Reading a four-helix bundle's surface through a small binder's substitutions

The target is a four-helix bundle protein from bacterial candidate phyla, and the sequence shown may be only one domain of it. The binder is a minibinder of 69 residues, and it covers a largely greasy surface: the target's first few residues, a cluster of aromatic side chains, and a rim where charged groups stand beside the oily ones. Nothing here has been tested in a laboratory; the structures and the effects on binding are all computed predictions.

Target sequence: MLIKDFTDILAWQKAQSLAVSVITMLGKNDDITLKYEIIKAALSVPSAIAAGFERRSQGEFKEFLYLAKAKASEVRTLLLVAKDIQEIDQSTCDDLMSQVEDVSKLTYGFIKTFIDKDKKKKTTEAVA
Starting binder: SLEELERIYKEAMKYANPEEKEQADSLYREAKENYSDDDDDDDDDDSFYQYLFLFNQLSALRFLILKRQ

Modelled complex:
Amino acid sequence: MLIKDFTDILAWQKAQSLAVSVITMLGKNDDITLKYEIIKAALSVPSAIAAGFERRSQGEFKEFLYLAKAKASEVRTLLLVAKDIQEIDQSTCDDLMSQVEDVSKLTYGFIKTFIDKDKKKKTTEAVA
Amino acid sequence: SLEELERIYKEAMKYANPEEKEQADSLYREAKENYSDDDDDDDDDDSFYQYLFLFNQLSALRFLILKRQ
């Protein structure tokens, strides 16, 4: 079965689940200073993957995957701040951090697939 | 390469539950259907692009299965 929609992409699915987890676990807590920054960064991850998929160029898709990875790192940073100022507990932080790590690794694995193809294509397209 | 595809398939199948086995089987079969027989780089771009997606999906599935262990 061919990949026809970004909702079929496992990296996107995990990124969507991360965003839902962030909203579910943090969204009703008004005592979290960085709540909206965390939610915005978390939503940016699946949005970047989806936007990249809708491009017809693998080079552009790779760039959006780098953006998604950067936004996942932003979520990690913000979660660590929220934990260090004691606005979220260790268990919540650990759960969300594990999900961030999964998303980051899946996104980077995707990037590497396109990097390896680009190197092979450039080598074989050399002309005398 | 098909060798790398087969390796990640076998790793996923070792620990997969029944639903994951069906998913890995489907991804593996479709990736092979989109792969060039000659190992040359003269593939149709659409077919090779689909192969890269399917390869990555199987690799991602393997990662998620192995992480559970």

In the starting model, the binder's third helix does most of the work. Binder F53 sits among target I3, I9, F53, F61 and F110, while binder Y49 and L52 lie near target F114. Further along, binder Q57 hydrogen-bonds to the backbone of target D8 and L10, A60 rests on target L10, and F63 covers target D102, K105 and L106. Near the end, binder L64 meets target K14, and K67 forms a salt bridge with target D102. From helix 2, binder E30 touches target M1. Each step below changes the current lead, and a substitution is kept only if the new design is predicted to be better.

1. Two positions on helix 3 change together: A60L + F63D. One side chain grows, and the other swaps an aromatic ring for a negative charge. How does the pair fare?
Result: It comes out behind in the prediction, so the starting design remains the current lead. Before the change, A60 rests on target L10, and F63 covers target D102, K105 and L106. The model finds no reliable placement for the variant, so there are no new contacts to compare. A likely problem is D63, which would put a negative charge near target D102, but the pair doesn't separate the two effects.

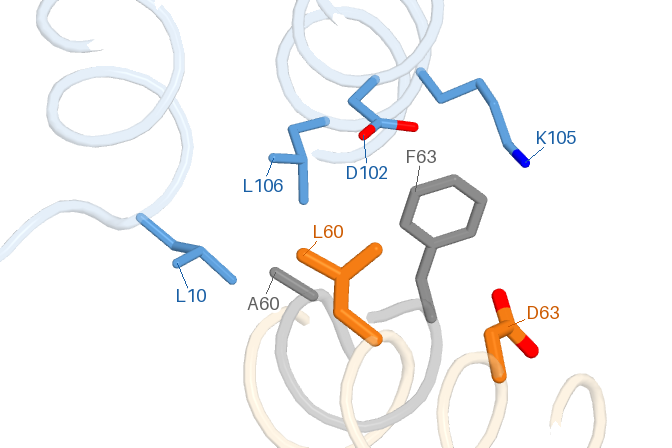
A60L + F63D with the old side chains in gray, the new ones in orange and target residues L10, D102, K105 and L106 in blue. Each close-up shows one of several predicted models, with close polar atoms joined by dashes; the discussion ignores those that don't recur across predictions.

2. Now two aromatic residues on helix 3 give way to smaller or charged ones: Y49E + F53T. Can this surface do without both rings?
Result: This pair also comes out behind, and neither substitution is kept. Y49 had packed against target Q58 and F114, and F53 against target I3, I9, F53, F61 and F110. No dependable pose emerges for the variant. Threonine is small and partly polar, so it probably fills that greasy pocket poorly, though the share due to E49 is unknown.

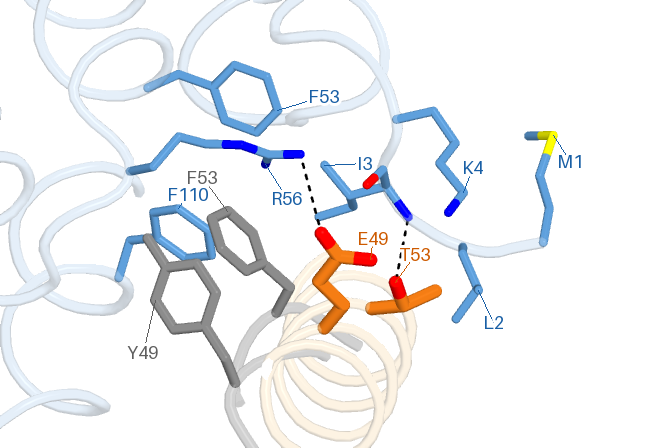
Y49E + F53T, shown with target residues M1, L2, I3, K4, F53, R56 and F110.

3. Q57N shortens a helix 3 side chain but keeps its amide group. Does the lost length matter?
Result: The variant comes out far ahead in the prediction, and N57 joins the current lead. Q57 had bonded to the backbone of target D8 and L10 while touching I3 and I9. N57 keeps both hydrogen bonds and rests on L10. Nearby, binder Q50 and L54 now reach target I3, while N56 trades a bond to the backbone of F110 for one to T113. Perhaps the shorter amide lets the helix settle better, but the contacts alone don't account for so large a gain.

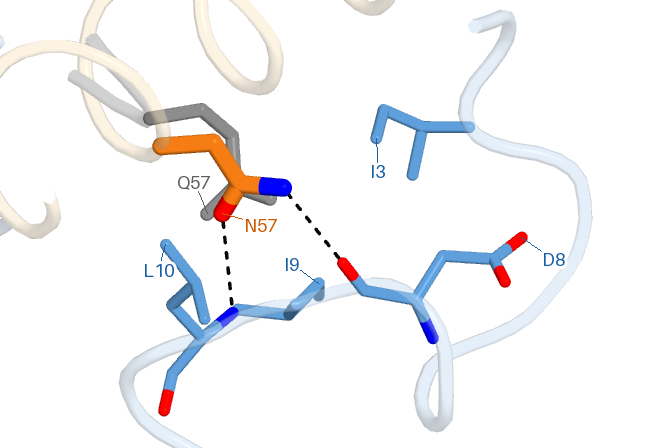
Q57N beside target residues I3, D8, I9 and L10.

4. Y49R returns to a helix 3 position tried earlier, this time with a long, positively charged side chain. Is that a fair exchange for tyrosine?
Result: Arginine comes out ahead, and R49 is carried forward. In the current lead, Y49 packed on target Q58 and hydrogen-bonded to its backbone. R49 instead bonds to the backbone of target F53 and R55. It does sit close to target R56, a like charge that should be unfavorable; the inference is that the new hydrogen bonds outweigh it.

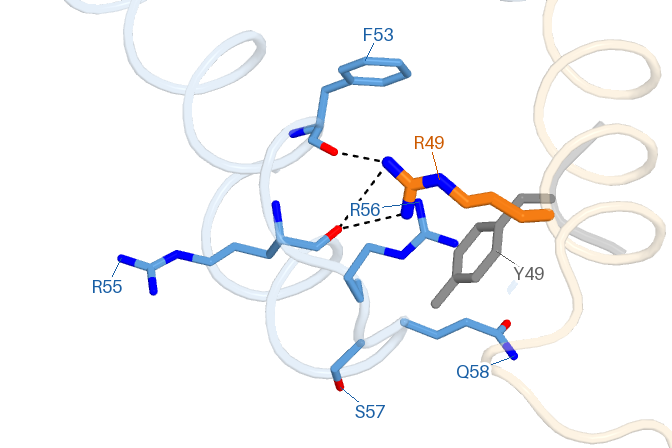
Y49R near target residues F53, R55, R56, S57 and Q58.

5. Q50M + A60L makes two helix 3 positions greasier, and the second enlarges alanine as before. Does extra oil help?
Result: The design falls far behind in the prediction, and the current lead stands. Q50 had touched target L2 and I3 and hydrogen-bonded to the backbone of I3, while A60 lay on target L10. The variant has no trustworthy pose. Leucine's added bulk at 60 may be too much for the space there, but this pair can't prove it.

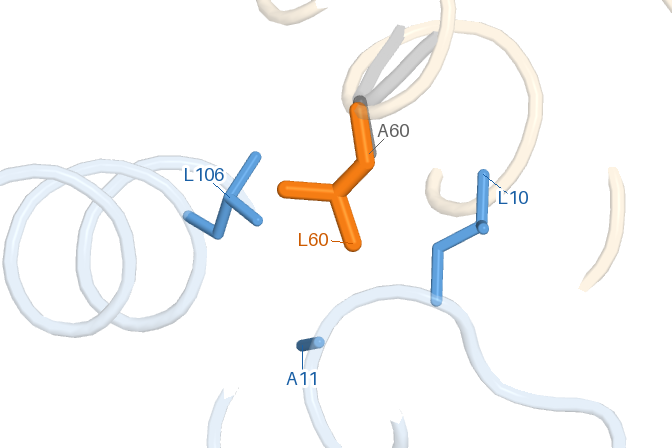
A60L, with the variant laid onto the earlier design's pose, beside target residues L10, A11 and L106.

6. Q50M comes back with a different partner, L64N, also on helix 3. What happens when one position turns greasy and the other polar?
Result: The prediction puts it level with the current lead, so neither substitution is kept. M50 still packs on target L2 but loses the hydrogen bond to I3, and N64 has no lasting contact where L64 had met target K14. The whole pose shifts: binder S1 gains hydrogen bonds with target K112 and T113, while binder D46 loses its salt bridge with target R56. These gains and losses may offset each other.

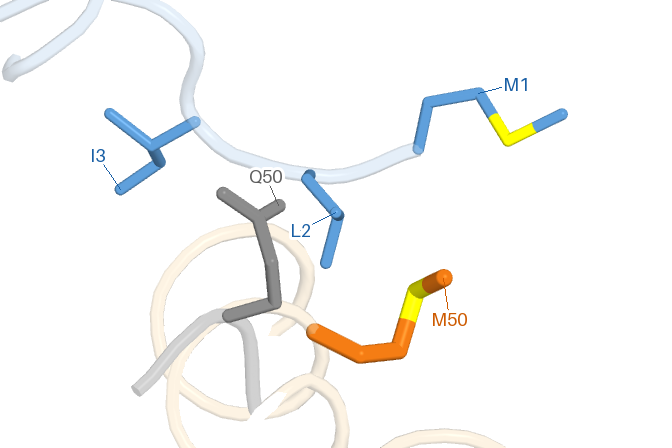
Q50M near target residues M1, L2 and I3.

7. E30F + F53I places an aromatic ring on helix 2 and trims one on helix 3 to a branched aliphatic side chain. Is this a better division of bulk?
Result: The pair comes out ahead, and both F30 and I53 enter the current lead. E30 had touched target M1; F30 packs on target L2. I53 keeps target I3, F53, F61 and F110 but gives up I9, and binder R49 now also packs on target F53. Both new side chains are nonpolar, which plausibly suits these oily neighbors, but the gain belongs to the pair.

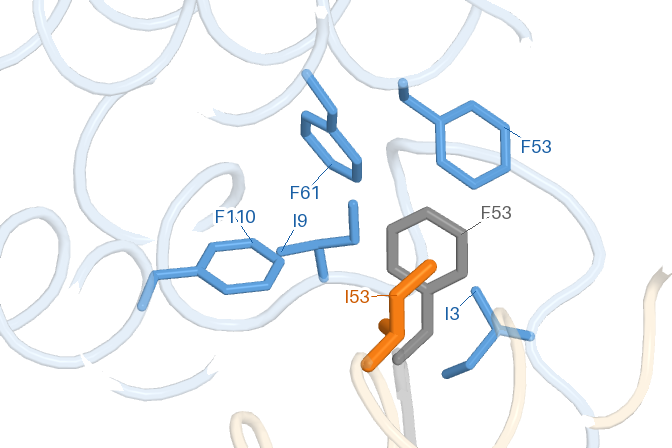
F53I among target residues I3, I9, F53, F61 and F110.

8. S1L + F30V changes the binder's first residue, in a loop, and shrinks the new ring on helix 2. Would a smaller greasy group serve as well?
Result: It comes out behind, so S1 and F30 stay. Position 1 makes only fleeting contact with the target either way. V30 touches both target M1 and L2, whereas F30 packed on L2 alone, and binder I53 regains target I9. On contacts the variant looks no poorer, so they don't explain the loss.

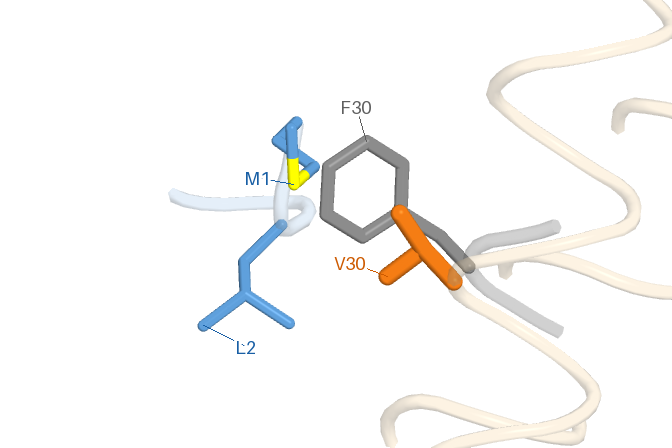
F30V beside target residues M1 and L2.

9. I53Q + L54A alters two neighbors on helix 3, making one polar and the other small. Can the helix spare that much greasy surface?
Result: The variant lands far behind in the prediction, and neither change is kept. I53 had packed on target I3, F53, F61 and F110, and L54 on target I3. No reliable pose is found afterward. A polar amide among aromatic rings and a shortened leucine both look costly, but this step can't divide the blame.

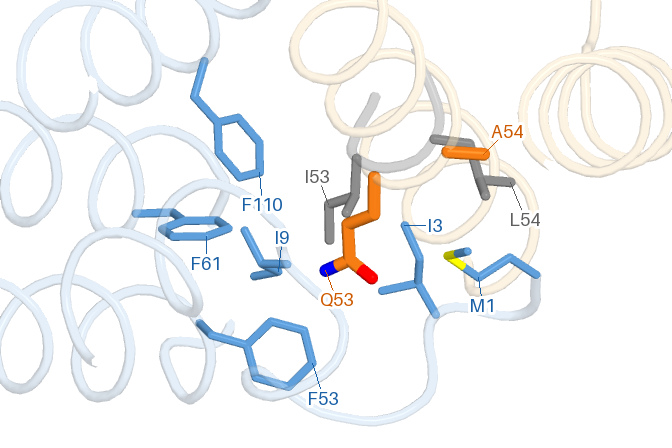
I53Q + L54A with target residues M1, I3, I9, F53, F61 and F110.

10. I53L + N57I keeps position 53 greasy in a different shape and removes the amide at 57. Which matters more, oiliness or detail?
Result: Again the design is far behind, and I53 and N57 remain. N57 had bonded to the backbone of target D8 and L10, and isoleucine's side chain can't form hydrogen bonds. That loss is a plausible cause, but the variant has no dependable pose, and the effect of L53 is not isolated.

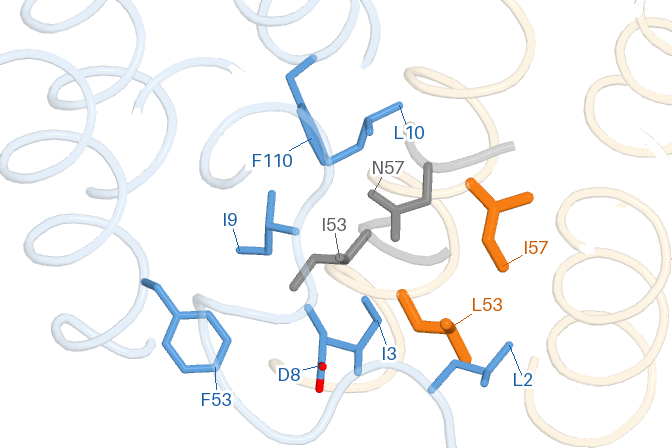
I53L + N57I around target residues L2, I3, D8, I9, L10, F53 and F110.

11. L27Y + D44E adds a ring on helix 2 and lengthens an acidic side chain in the loop before helix 3. Do these edge positions have anything to offer?
Result: They do in the prediction: the pair comes out ahead, and Y27 and E44 are kept. L27 had no lasting contact, while Y27 packs on target L2 and L10. E44 packs on target R56, which D44 scarcely reached. Binder D43 also gains hydrogen bonds with target S57 and Q58. The longer acid probably suits the positive R56, though the two substitutions share the credit.

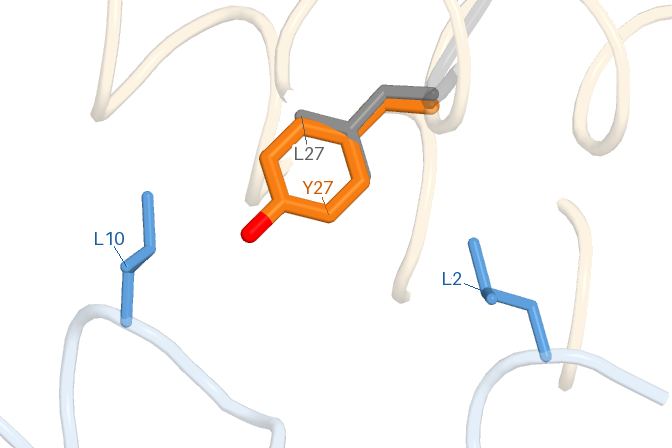
L27Y with target residues L2 and L10.

12. F63Y adds a hydroxyl group to a ring on helix 3. Does a little polarity help here?
Result: The variant is about level with the current lead, and F63 stays. Y63 keeps the packing on target D102, K105 and L106 and adds a hydrogen bond to D102. One guess is that burying part of the polar hydroxyl costs about what the new bond gains.

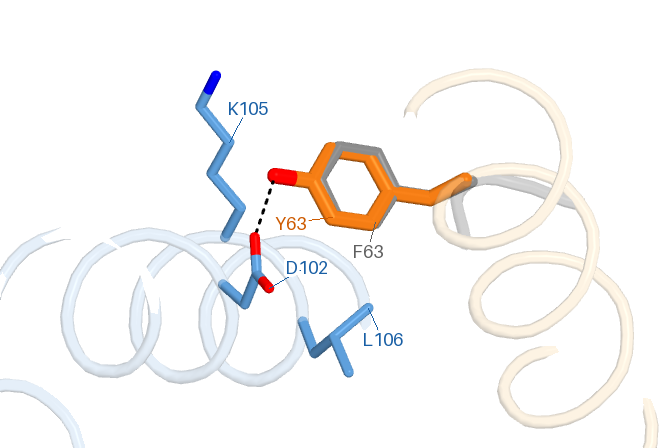
F63Y beside target residues D102, K105 and L106.

13. F48Y + F63Y makes the same swap at two helix 3 positions. Do two hydroxyls achieve more than one?
Result: There is no clear difference from the current lead, so both phenylalanines remain. Y48 packs on target Q58 and K117 just as F48 did, and Y63 again bonds to target D102. With the packing preserved, a near-neutral result is unsurprising.

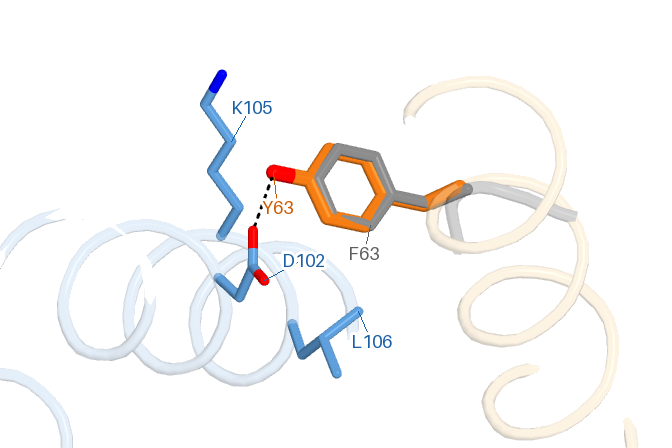
F63Y, from the paired F48Y + F63Y variant, with target residues D102, K105 and L106.

14. L54A is now tried alone on helix 3. How much can one leucine be worth?
Result: A great deal, by this prediction: the variant falls far behind, and L54 stays. L54 had packed on target L2 and I3, and A54 makes no lasting contact. Binder Y27 also loses target L10, and D43 loses contacts with target S57 and Q58. Alanine is probably too short to fill the space against the target's greasy first residues.

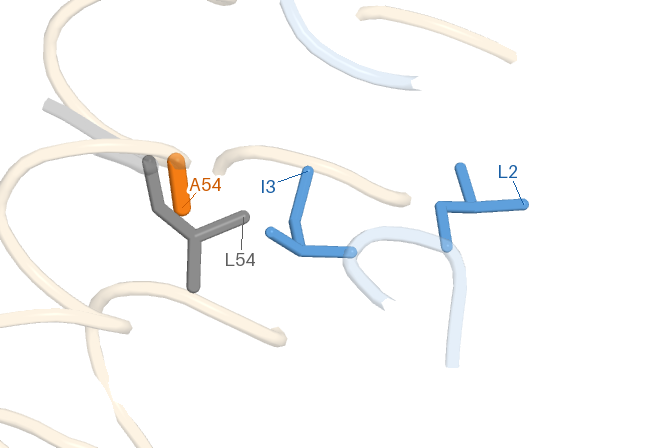
L54A near target residues L2 and I3.

15. L52M + L61K changes one greasy side chain to another and a second to a positive charge, both on helix 3. Are these positions forgiving?
Result: The pair comes out far behind, and both leucines are retained. L52 had packed on target T113 and F114, whereas L61 only grazed target L10. Without a reliable pose for the variant, the contacts can't show which substitution does the harm.

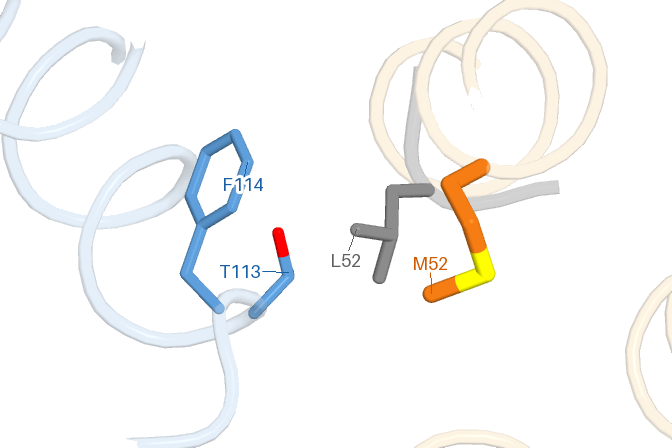
L52M beside target residues T113 and F114.

16. F55K + N56A replaces a ring with a positive charge and an amide with a small methyl group, side by side on helix 3. What does the rim prefer?
Result: The pair comes out ahead, and K55 and A56 join the current lead. F55 had only brushed target T113; K55 packs on it and forms a salt bridge with target D116. A56 still touches target F110 but loses N56's hydrogen bond to that residue's backbone. Opposite charges meeting at D116 may outweigh the lost bond, though the pair was never split.

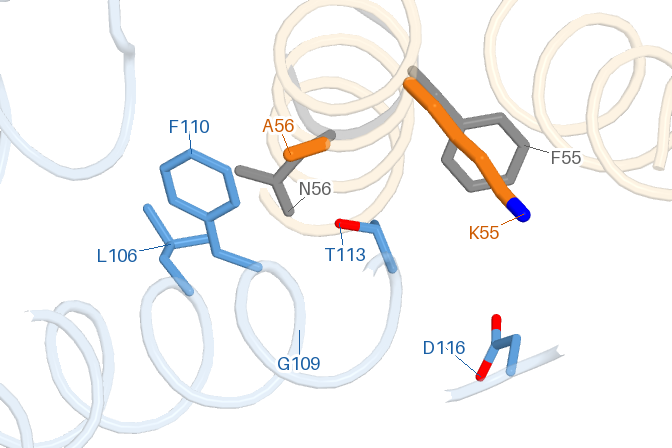
F55K + N56A with target residues L106, G109, F110, T113 and D116.

17. R49N shortens the arginine on helix 3 and removes its charge. Would a small amide do the same job?
Result: Asparagine comes out behind, and R49 stays. R49 had bonded to the backbone of target F53 and R55 and packed on F53 and Q58. N49 loses those bonds and only grazes target Q58 and K117, while binder D43 loses its contacts with target S57. The shorter side chain probably can't span the same distance.

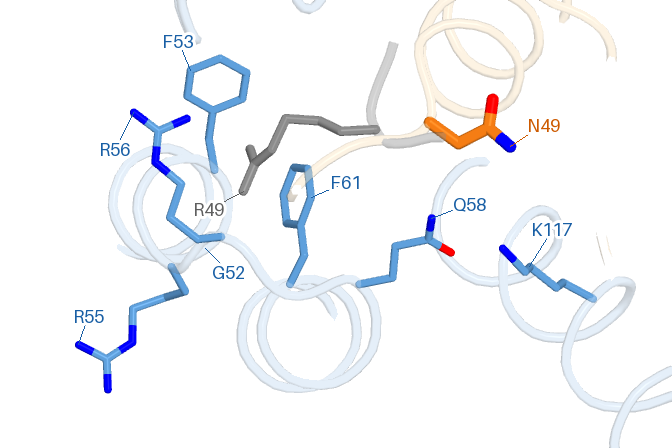
R49N around target residues G52, F53, R55, R56, Q58, F61 and K117.

18. F48Y is tried by itself on helix 3. Does the hydroxyl matter when nothing else changes?
Result: It comes out level, and F48 is kept. F48 packs on target Q58; Y48 does the same and also touches target K117. The extra contact brings no clear predicted benefit, and the ring seems to matter more than its hydroxyl.

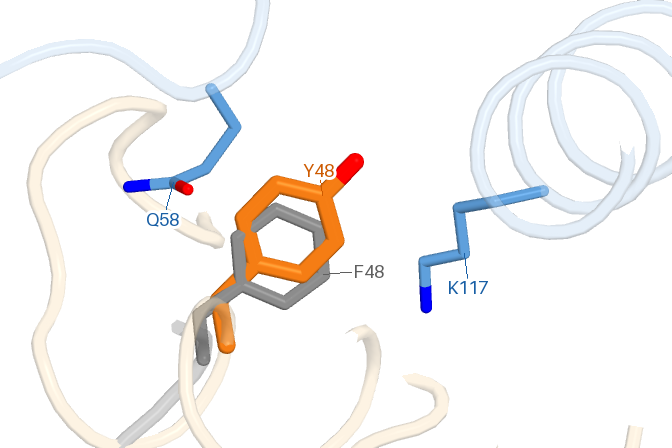
F48Y near target residues Q58 and K117.

The overall best is therefore the design from step 16, which carries L27Y, E30F, D44E, Y49R, F53I, F55K, N56A and Q57N. It is predicted to be far better than the start.

Final binder: SLEELERIYKEAMKYANPEEKEQADSYYRFAKENYSDDDDDDDEDDSFRQYLILKANLSALRFLILKRQ

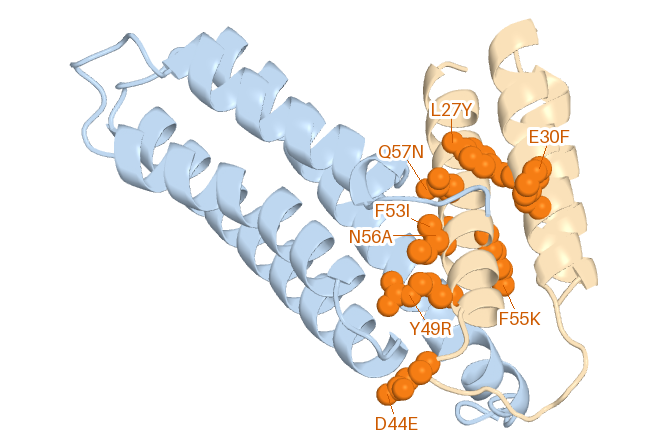
The whole final complex, with the target in pale blue, the binder in pale orange and the side chains that differ from the start as orange spheres.

What this target wants from a binder

The predictions favor a helix with a greasy center and polar groups placed exactly. Leucine at 54 is the clearest need, since cutting it to alanine alone is very costly. Position 53 faces target I3, F53, F61 and F110 and favors isoleucine; threonine, glutamine and leucine all appeared in losing pairs, so their separate costs are uncertain. At 57, asparagine beats glutamine outright by holding the backbone of target D8 and L10, and isoleucine failed in a pair.

At 49, arginine beats both tyrosine and asparagine in single changes, which favors a long side chain able to bond with the backbone of target F53 and R55. Positions 48 and 63 accept phenylalanine or tyrosine about equally. Alanine at 60 is best left small, as leucine lost there twice, though always with a partner.

Around the edge, tyrosine at 27, phenylalanine at 30, glutamate at 44, lysine at 55 and alanine at 56 all arrived in winning pairs, so their individual value is unproven. Lysine 55 facing target D116 and glutamate 44 facing target R56 do show a sensible pattern: match the rim with opposite charges. Lysine 67, which pairs with target D102, was never varied.

The main things to avoid are shrinking leucine 54, shortening arginine 49 and, more tentatively, putting polar groups in the aromatic pocket or extra bulk at 60.